User: What surface does this minibinder cover on its target, a bacterial PRPP-binding protein of the adenine/guanine phosphoribosyltransferase family?

Target sequence: MSEERYHKTYSVSWDQIQRDCRTLARELVKLRSWNRIIAVARGGLVPAAIMARELEVRLVDTVCISSYTLKNQGDMKILKRPDLDGVDENCLIIDDLVDTGKTAKVVREMFPKAYFATVYAKPEGIPMVDKFVTQVTQDTWILFPWESDAAFCDPIVDQEKQG

Starting binder: MTVKEEIRRVARKLIAYYGKIDPEIAELLRKIEERHLRKADEYGESEYVVYDMADAIKERVSYYLFKNYGLKLKFNEVLELN

A model of the two together, with the target as the first chain:
């Protein structure tokens, strides 16, 4: 019953995510000209939109992964692969956070040449990413503005009272 | 195993574990289960309904555990219990 606990909260506003993504873009523009972006859905979608604008990348795709698998068929299930050929070191993979690195491991195996960046990182996940903006502790709950607004409301689809 | 059987299996395992901690988590899980059983009827037993449910559980139950207990959700670990 006694398990891992969160001891800190790190709240991210819409303004903060934009500033942190621009910080990331300033670092990445120094490295190379980027030809593609792959967002890790869902958390990577907003960061990817900002990065695509700041790095002038039009070709943006997604990868969708679930940590749940039917019939114990491995660690993670890939729900959607990007439809891209020739992914190389000029492809940027973007996620919002690397936590334990499990998702990042799967993505890196699919695209071993691509550059993997996140906005935030926790210590256990840092070995799996090439770049991040801000490190938080492993026991920090990060509250992103798109997943749970300040009111912590249920998703709209769950707010309808139908039985 | 059908999609609906998997929906029930996942919900029941989590209810058995987390309902002992807090009956409100069990009620939240039953609500999520009922919604996704209805989605399975709508989508002709599409397996993506199970992935949608897993995501909803992780989001809603993780937040509840964090807010009320400071605890991290052990989703896959609980599903592996006998």
């Amino acid at each position: 019953m006694s398990e891992e606990r969160y001891h800190k909260t790190y709240s991210v506003s819409w303004d903060q995510i934009q500033r942190d993504c621009r910080t990331l873009a300033r670092e990445l523009v120094k490295l190379r000209s980027w030809n593609r972006i792959i967002a890790v859905a869902r958390g990577g979608l907003v960061p990817a939109a900002i990065m695509a604008r700041e790095l002038e990348v039009r070709l943006v795709d997604t990868v969708c992964i679930s940590s749940y698998t039917l019939k114990n068929q491995g660690d993670m299930k890939i729900l959607k692969r990007p439809d891209l050929d020739g992914v190389d070191e000029n492809c940027l993979i973007i996620d919002d956070l690397v936590d334990t690195g499990k998702t990042a491991k799967v993505v890196r195996e699919m695209f071993p040449k691509a550059y993997f960046a996140t906005v935030y990182a926790k210590p256990e996940g840092i070995p799996m990413v090439d770049k991040f903006v801000t490190q938080v502790t492993q026991d920090t709950w990060i509250l992103f503005p798109w997943e749970s607004d300040a009111a912590f409301c249920d998703p709209i689809v769950d707010q309808e009272k139908q039985g | 195993m059908t999609v609906k059987e998997e929906i029930r299996r996942v919900a029941r395992k989590l209810i058995a574990y987390y309902g002992k901690i807090d009956p409100e988590i069990a009620e939240l899980l039953r609500k999520i289960e009922e919604r996704h059983l209805r989605k399975a009827d709508e989508y002709g037993e599409s397996e993506y309904v199970v992935y949608d449910m897993a995501d909803a559980i992780k989001e809603r139950v993780s937040y509840y555990l964090f807010k009320n207990y400071g605890l991290k959700l052990k989703f896959n670990e609980v599903l592996e219990l006998n």

Reply: It spans the target's N-terminal segment, the strands and loop around Y68 and L79, and a patch running from W141 to D158. The binder's third helix supplies much of the contact. All structures and binding outcomes here are a model's predictions, with nothing measured. Each mutant is compared with the template, the best design so far.

User: What happens with Y63F in the binder's third helix and E80K in its fourth?

Reply: The mutant ranks about level with the template. Y63 rests against target F152, and phenylalanine, lacking the hydroxyl, also reaches W141. Position 80 has no stable partner with either charge. Neither edit is kept.

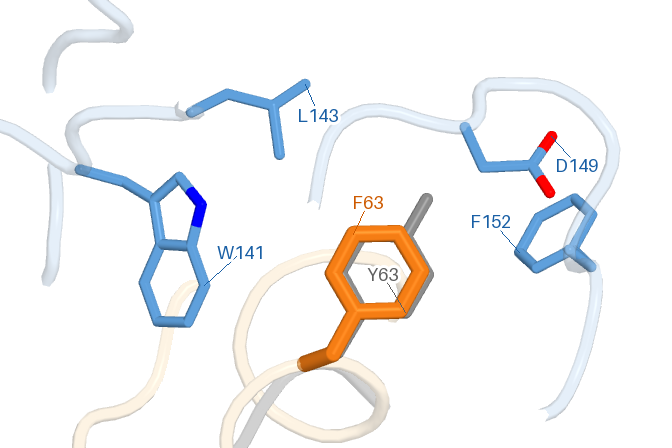
Y63F near target W141 and F152, with the old side chain gray, the new one orange and target residues blue. Dashes in these pictures mark polar contacts in a single prediction; the text counts only contacts that most of the models share.

User: And Y48D and Y51D in the third helix, with K74E in the following loop?

Reply: Predicted binding is far weaker. In the template, both tyrosines cover target L79, Y51 also meets Y68 and K77, and K74 pairs with target E3. The mutant cannot be placed reliably. Small charged groups probably make poor cover for that greasy patch, though the edits cannot be judged separately.

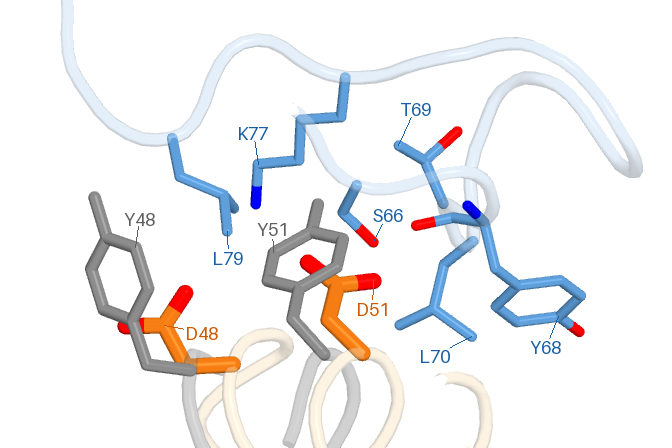
Y51D and Y48D near target Y68, K77 and L79.

User: What about V10I in the first helix, together with Y63F?

Reply: The ranking hardly moves. The slightly larger isoleucine touches target Y68 as valine does, and F63 shifts from target F152 to W141. Binder K74 loses its hold on target E3.

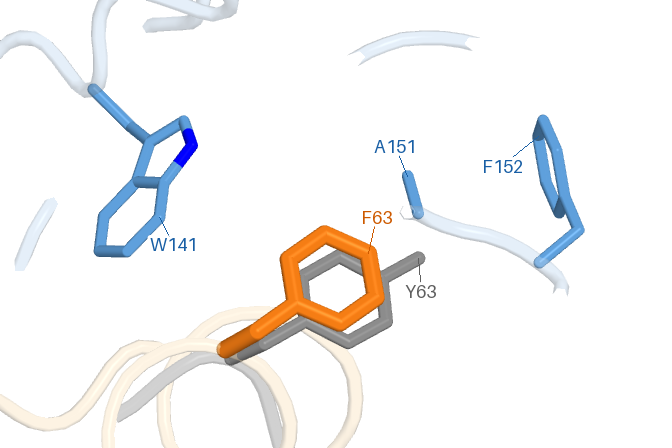
Y63F near target W141 and F152.

User: Suppose the edits are K31N in the second helix, with V50M and Y63M in the third?

Reply: By the model, this mutant is less likely to bind. K31 only grazes target D154, and asparagine finds no lasting partner. M50 adds target L70 to its Y68 contact, while M63 reaches both W141 and F152. Elsewhere, binder R35 leaves target V157, K74 loses its salt bridge to E3, and N76 its hydrogen bond to the S67 backbone. Those losses may outweigh the methionines' reach.

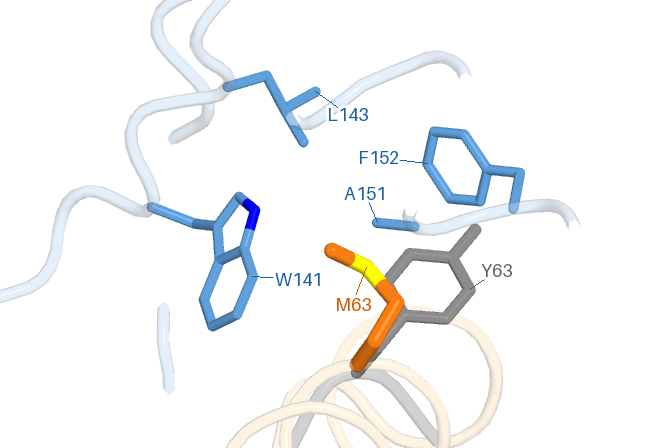
Y63M near target W141 and F152.

User: How do V10R and K20P, both in the first helix, fare?

Reply: They rank worse. V10 normally lies against target Y68, K20 has no regular partner, and the mutant's position on the target is uncertain. Arginine puts a long, charged chain at a nonpolar contact, and proline can break a helix, so either could be responsible.

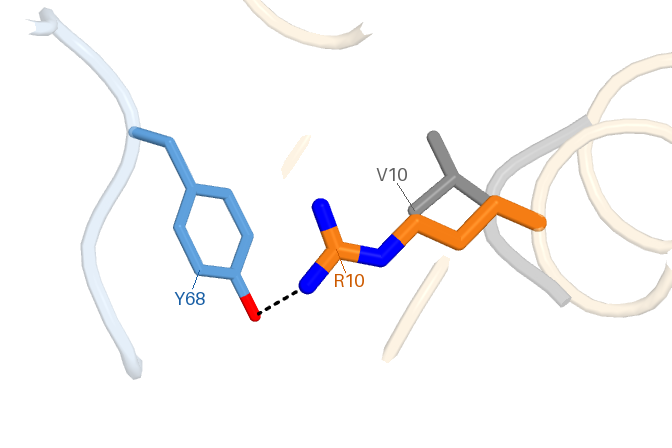
V10R beside target Y68.

User: What of E47R in the third helix and F75L in the fourth?

Reply: The pair is predicted to bind more weakly. In the template, E47 leans on target L70 and F75 on Y68, but the mutant gives no dependable arrangement to inspect. Reversing a charge near a lysine-bearing stretch of the target could hurt, as could removing an aromatic neighbor of Y68.

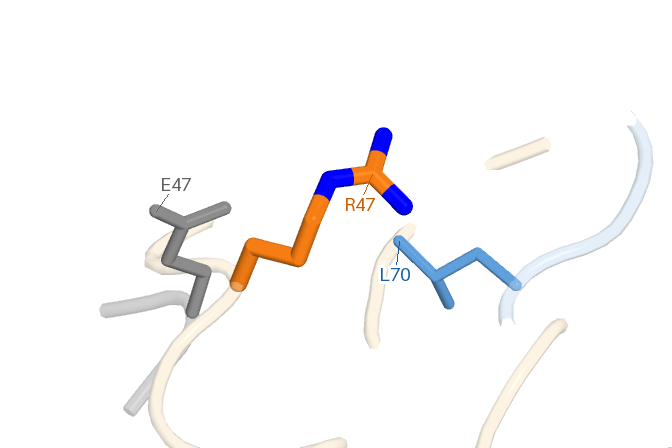
E47R beside target L70.

User: And R35W in the second helix, with Y69D at the end of the third?

Reply: This mutant ranks worse than the template. R35 touches target V157 and forms a salt bridge with D158; tryptophan gives up both and meets K161. D69 preserves the backbone hydrogen bond to target R5. Despite some new contact around target Y68 and L70, the links from binder K74 to E3 and N76 to S67 break, and binder E59 nears the like-charged E147. Poorer charge pairing is a plausible cause.

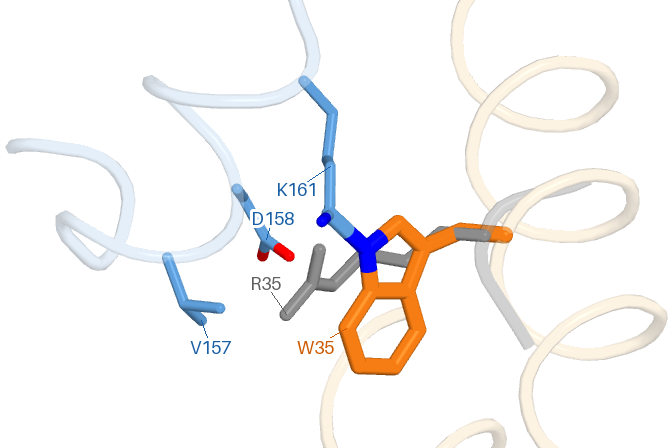
R35W near target V157, D158 and K161.

User: What if V10I and Y63F are joined by L73F, in the loop after the third helix?

Reply: Predicted binding is essentially unchanged. I10 stays on target Y68, and F63 touches W141 and F152. Position 73 engages the target with neither side chain, while binder R35 slips off V157 and K74 off E3.

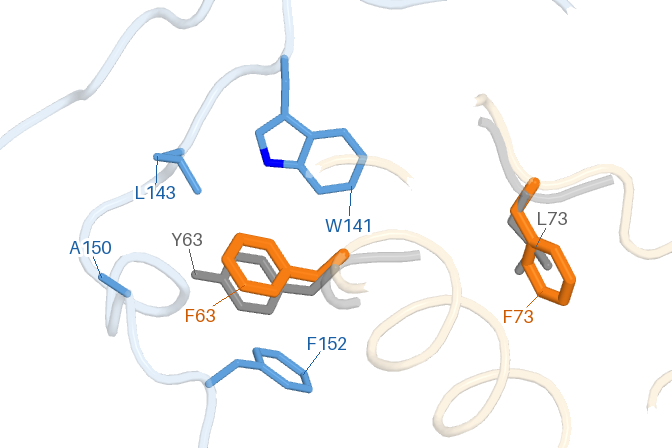
Y63F and L73F, with target W141 and F152.

User: How about I21Y in the first helix, G70Y in the loop and N76Y in the fourth helix?

Reply: The model finds binding less likely. Y21 merely brushes target E3, and Y70 retains glycine's backbone bond to Y6. Y76 expands asparagine's bond to the S67 backbone into hydrogen bonding and packing with S67 and Y68. Binder K74 loses its E3 salt bridge and E59 approaches target E147, but the contacts don't clearly explain the drop. Replacing a flexible loop glycine may introduce strain.

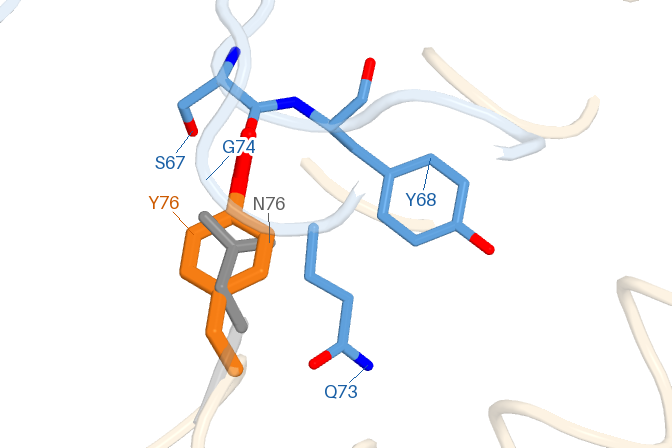
N76Y near target S67 and Y68.

User: What do K58M in the third helix and L79E in the fourth do?

Reply: They leave the ranking much as it is. Methionine trades lysine's hydrogen bond with target S67 for nonpolar contact, and binder E79 still lies against target Y68, presumably through its carbon stem. Binder Y51 gains target S66, while E59 loses its salt bridge to R42.

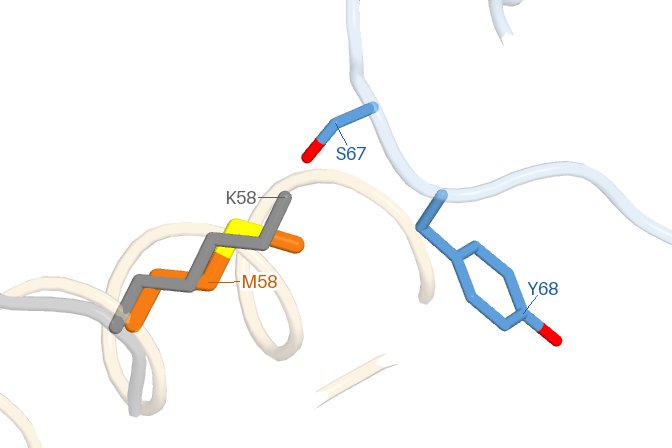
K58M near target S67 and Y68.

User: And R38L in the second helix, Y63F, and L71F in the loop?

Reply: This one is about as likely to bind as the template, by the model. Position 38 stays out of contact, and F63 meets target W141 and F152. F71 adds target E3 to leucine's contact with R5, but neighboring K72 loses its salt bridge to E4, perhaps offsetting that.

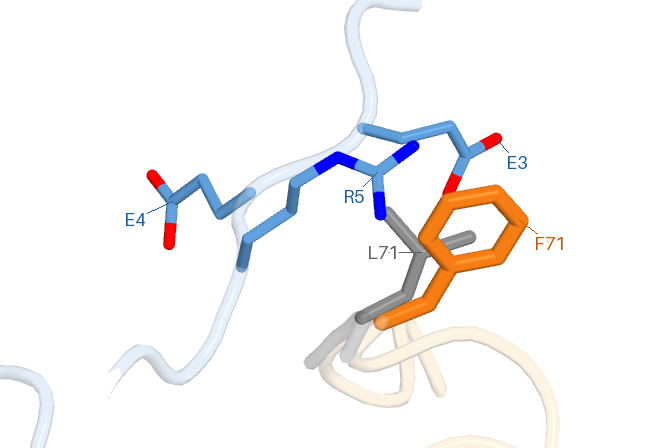
L71F beside target E3, E4 and R5.

User: What happens with R35K, Y48I and N76I?

Reply: There is little change in rank. K35 keeps the salt bridge with target D158 while letting go of V157. I48 no longer reaches target L79, and I76 swaps the S67 backbone bond for contact with Y68. Binder E59 and K74 also lose salt bridges. The original side chains at 35, 48 and 76 therefore seem replaceable, at least in this combination.

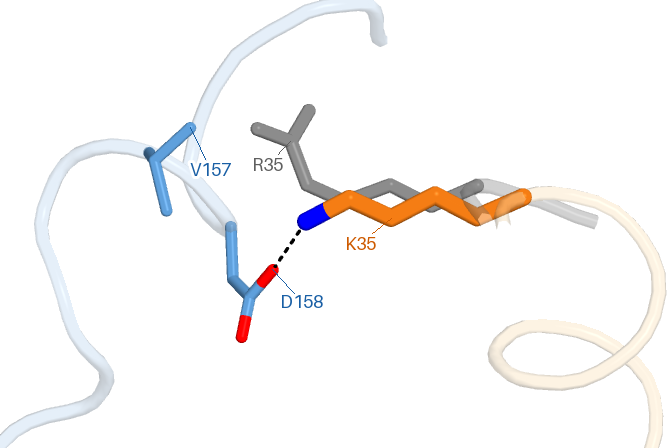
R35K near target V157 and D158.

User: What about D52F in the third helix, with Y63F and L73A?

Reply: The mutant is predicted to bind more tightly and becomes the template. D52 has no steady partner, whereas F52 settles against target L79. F63 touches W141, S148 and F152, and position 73 remains clear of the target. Binder E47 gains a salt bridge to target K77, Y48 reaches K77 and Y51 reaches S66, although K74 releases E3. Since Y63F brings no gain in earlier combinations, the new hydrophobic cover on L79 is the likelier cause, but L73A could contribute.

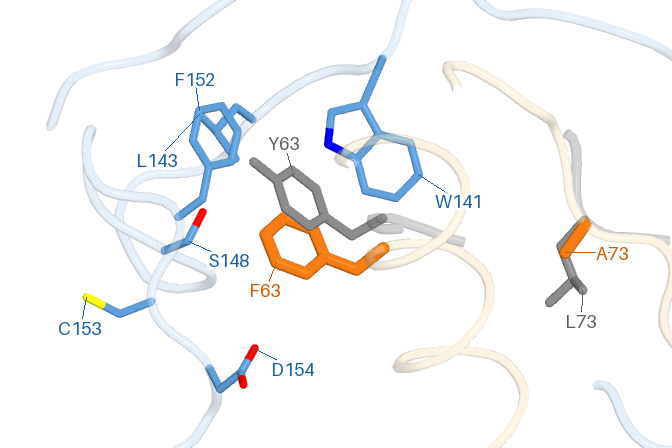
Y63F and L73A, with target W141, S148 and F152.

User: On that template, how do V10I and K58F fare?

Reply: They rank better, and both are carried forward. V10 only skims target Y68 in this template, and isoleucine sits more firmly against it. F58 forfeits lysine's hydrogen bond to S67 but lies against both S67 and Y68. Binder R9 gains a hydrogen bond to Y68 and N76 one to the T69 backbone, while contacts from F52 to L79, Y48 to K77 and D55 to S67 lapse. Fuller enclosure of Y68 may explain the gain. Earlier mutants with V10I are neutral, which points toward F58 without isolating it.

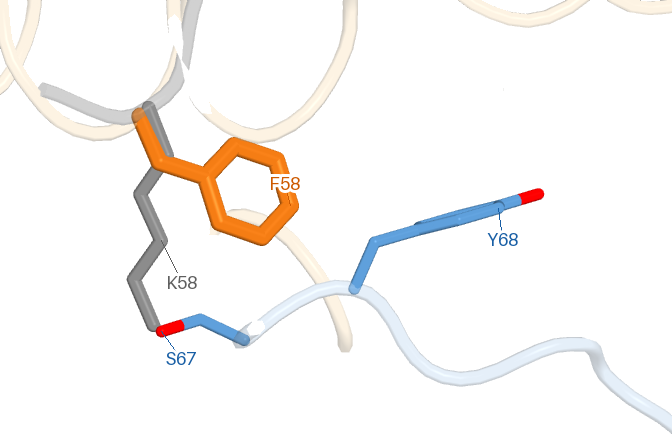
K58F near target S67 and Y68.

User: And K74D with E80K?

Reply: By the model, binding becomes more likely, so this is the new template. K74 touches target M1 and bonds to the S2 backbone, while aspartate has no lasting contact. E80 scarcely reaches target K71, and K80 rests against L70. Target K71 now meets binder E47, V50 and Y51, with Y51 leaving L70. That loop may be seated better, though neither edit is tested alone.

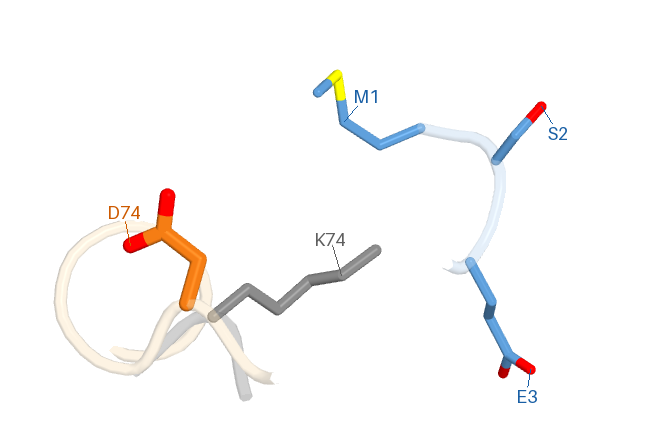
K74D near target M1, S2 and E3.

User: Which design is best overall?

Reply: The one just described, carrying V10I, D52F, K58F, Y63F, L73A, K74D and E80K. It ranks far better than the start, and its interface is predicted with confidence.

Final binder: MTVKEEIRRIARKLIAYYGKIDPEIAELLRKIEERHLRKADEYGESEYVVYFMADAIFERVSFYLFKNYGLKADFNEVLKLN

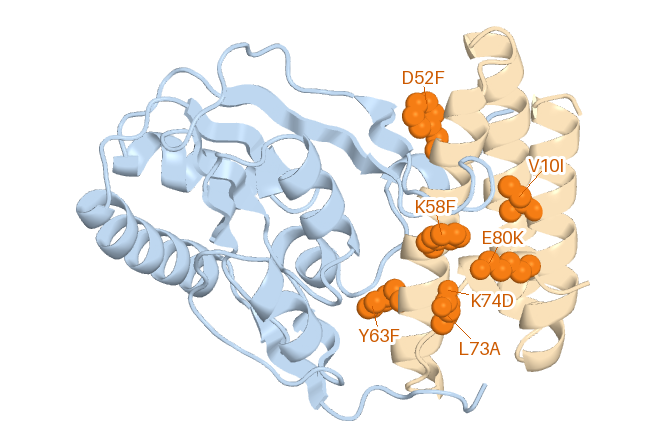
The final complex, with the target pale blue, the binder pale orange and side chains that differ from the start as orange spheres.

User: So what does this target want from a binder?

Reply: The predictions favor hydrophobic and aromatic side chains around target Y68, supplied by binder I10, V50, Y51, A54 and F58. Target L79 is covered by Y48, Y51 and F52, whose contact is present again in the final design. Binder F63 and F66 lie against target W141, although tyrosine at 63 ranks comparably.

Around these patches, the favored design matches charges: binder K31, R35 and R60 face target D154 and D158, while E6, E47 and E59 pair with K71, K77 and R42. The backbone of binder residues 69 to 72 bonds along target E4 to Y6, and the salt bridge from binder 74 to E3 appears dispensable.

The predictions argue against aspartates at binder 48 and 51, arginine at 10 or 47, proline in the first helix, tryptophan at 35 and a bulky replacement for G70. Each caution comes from combined edits, so none is established by itself.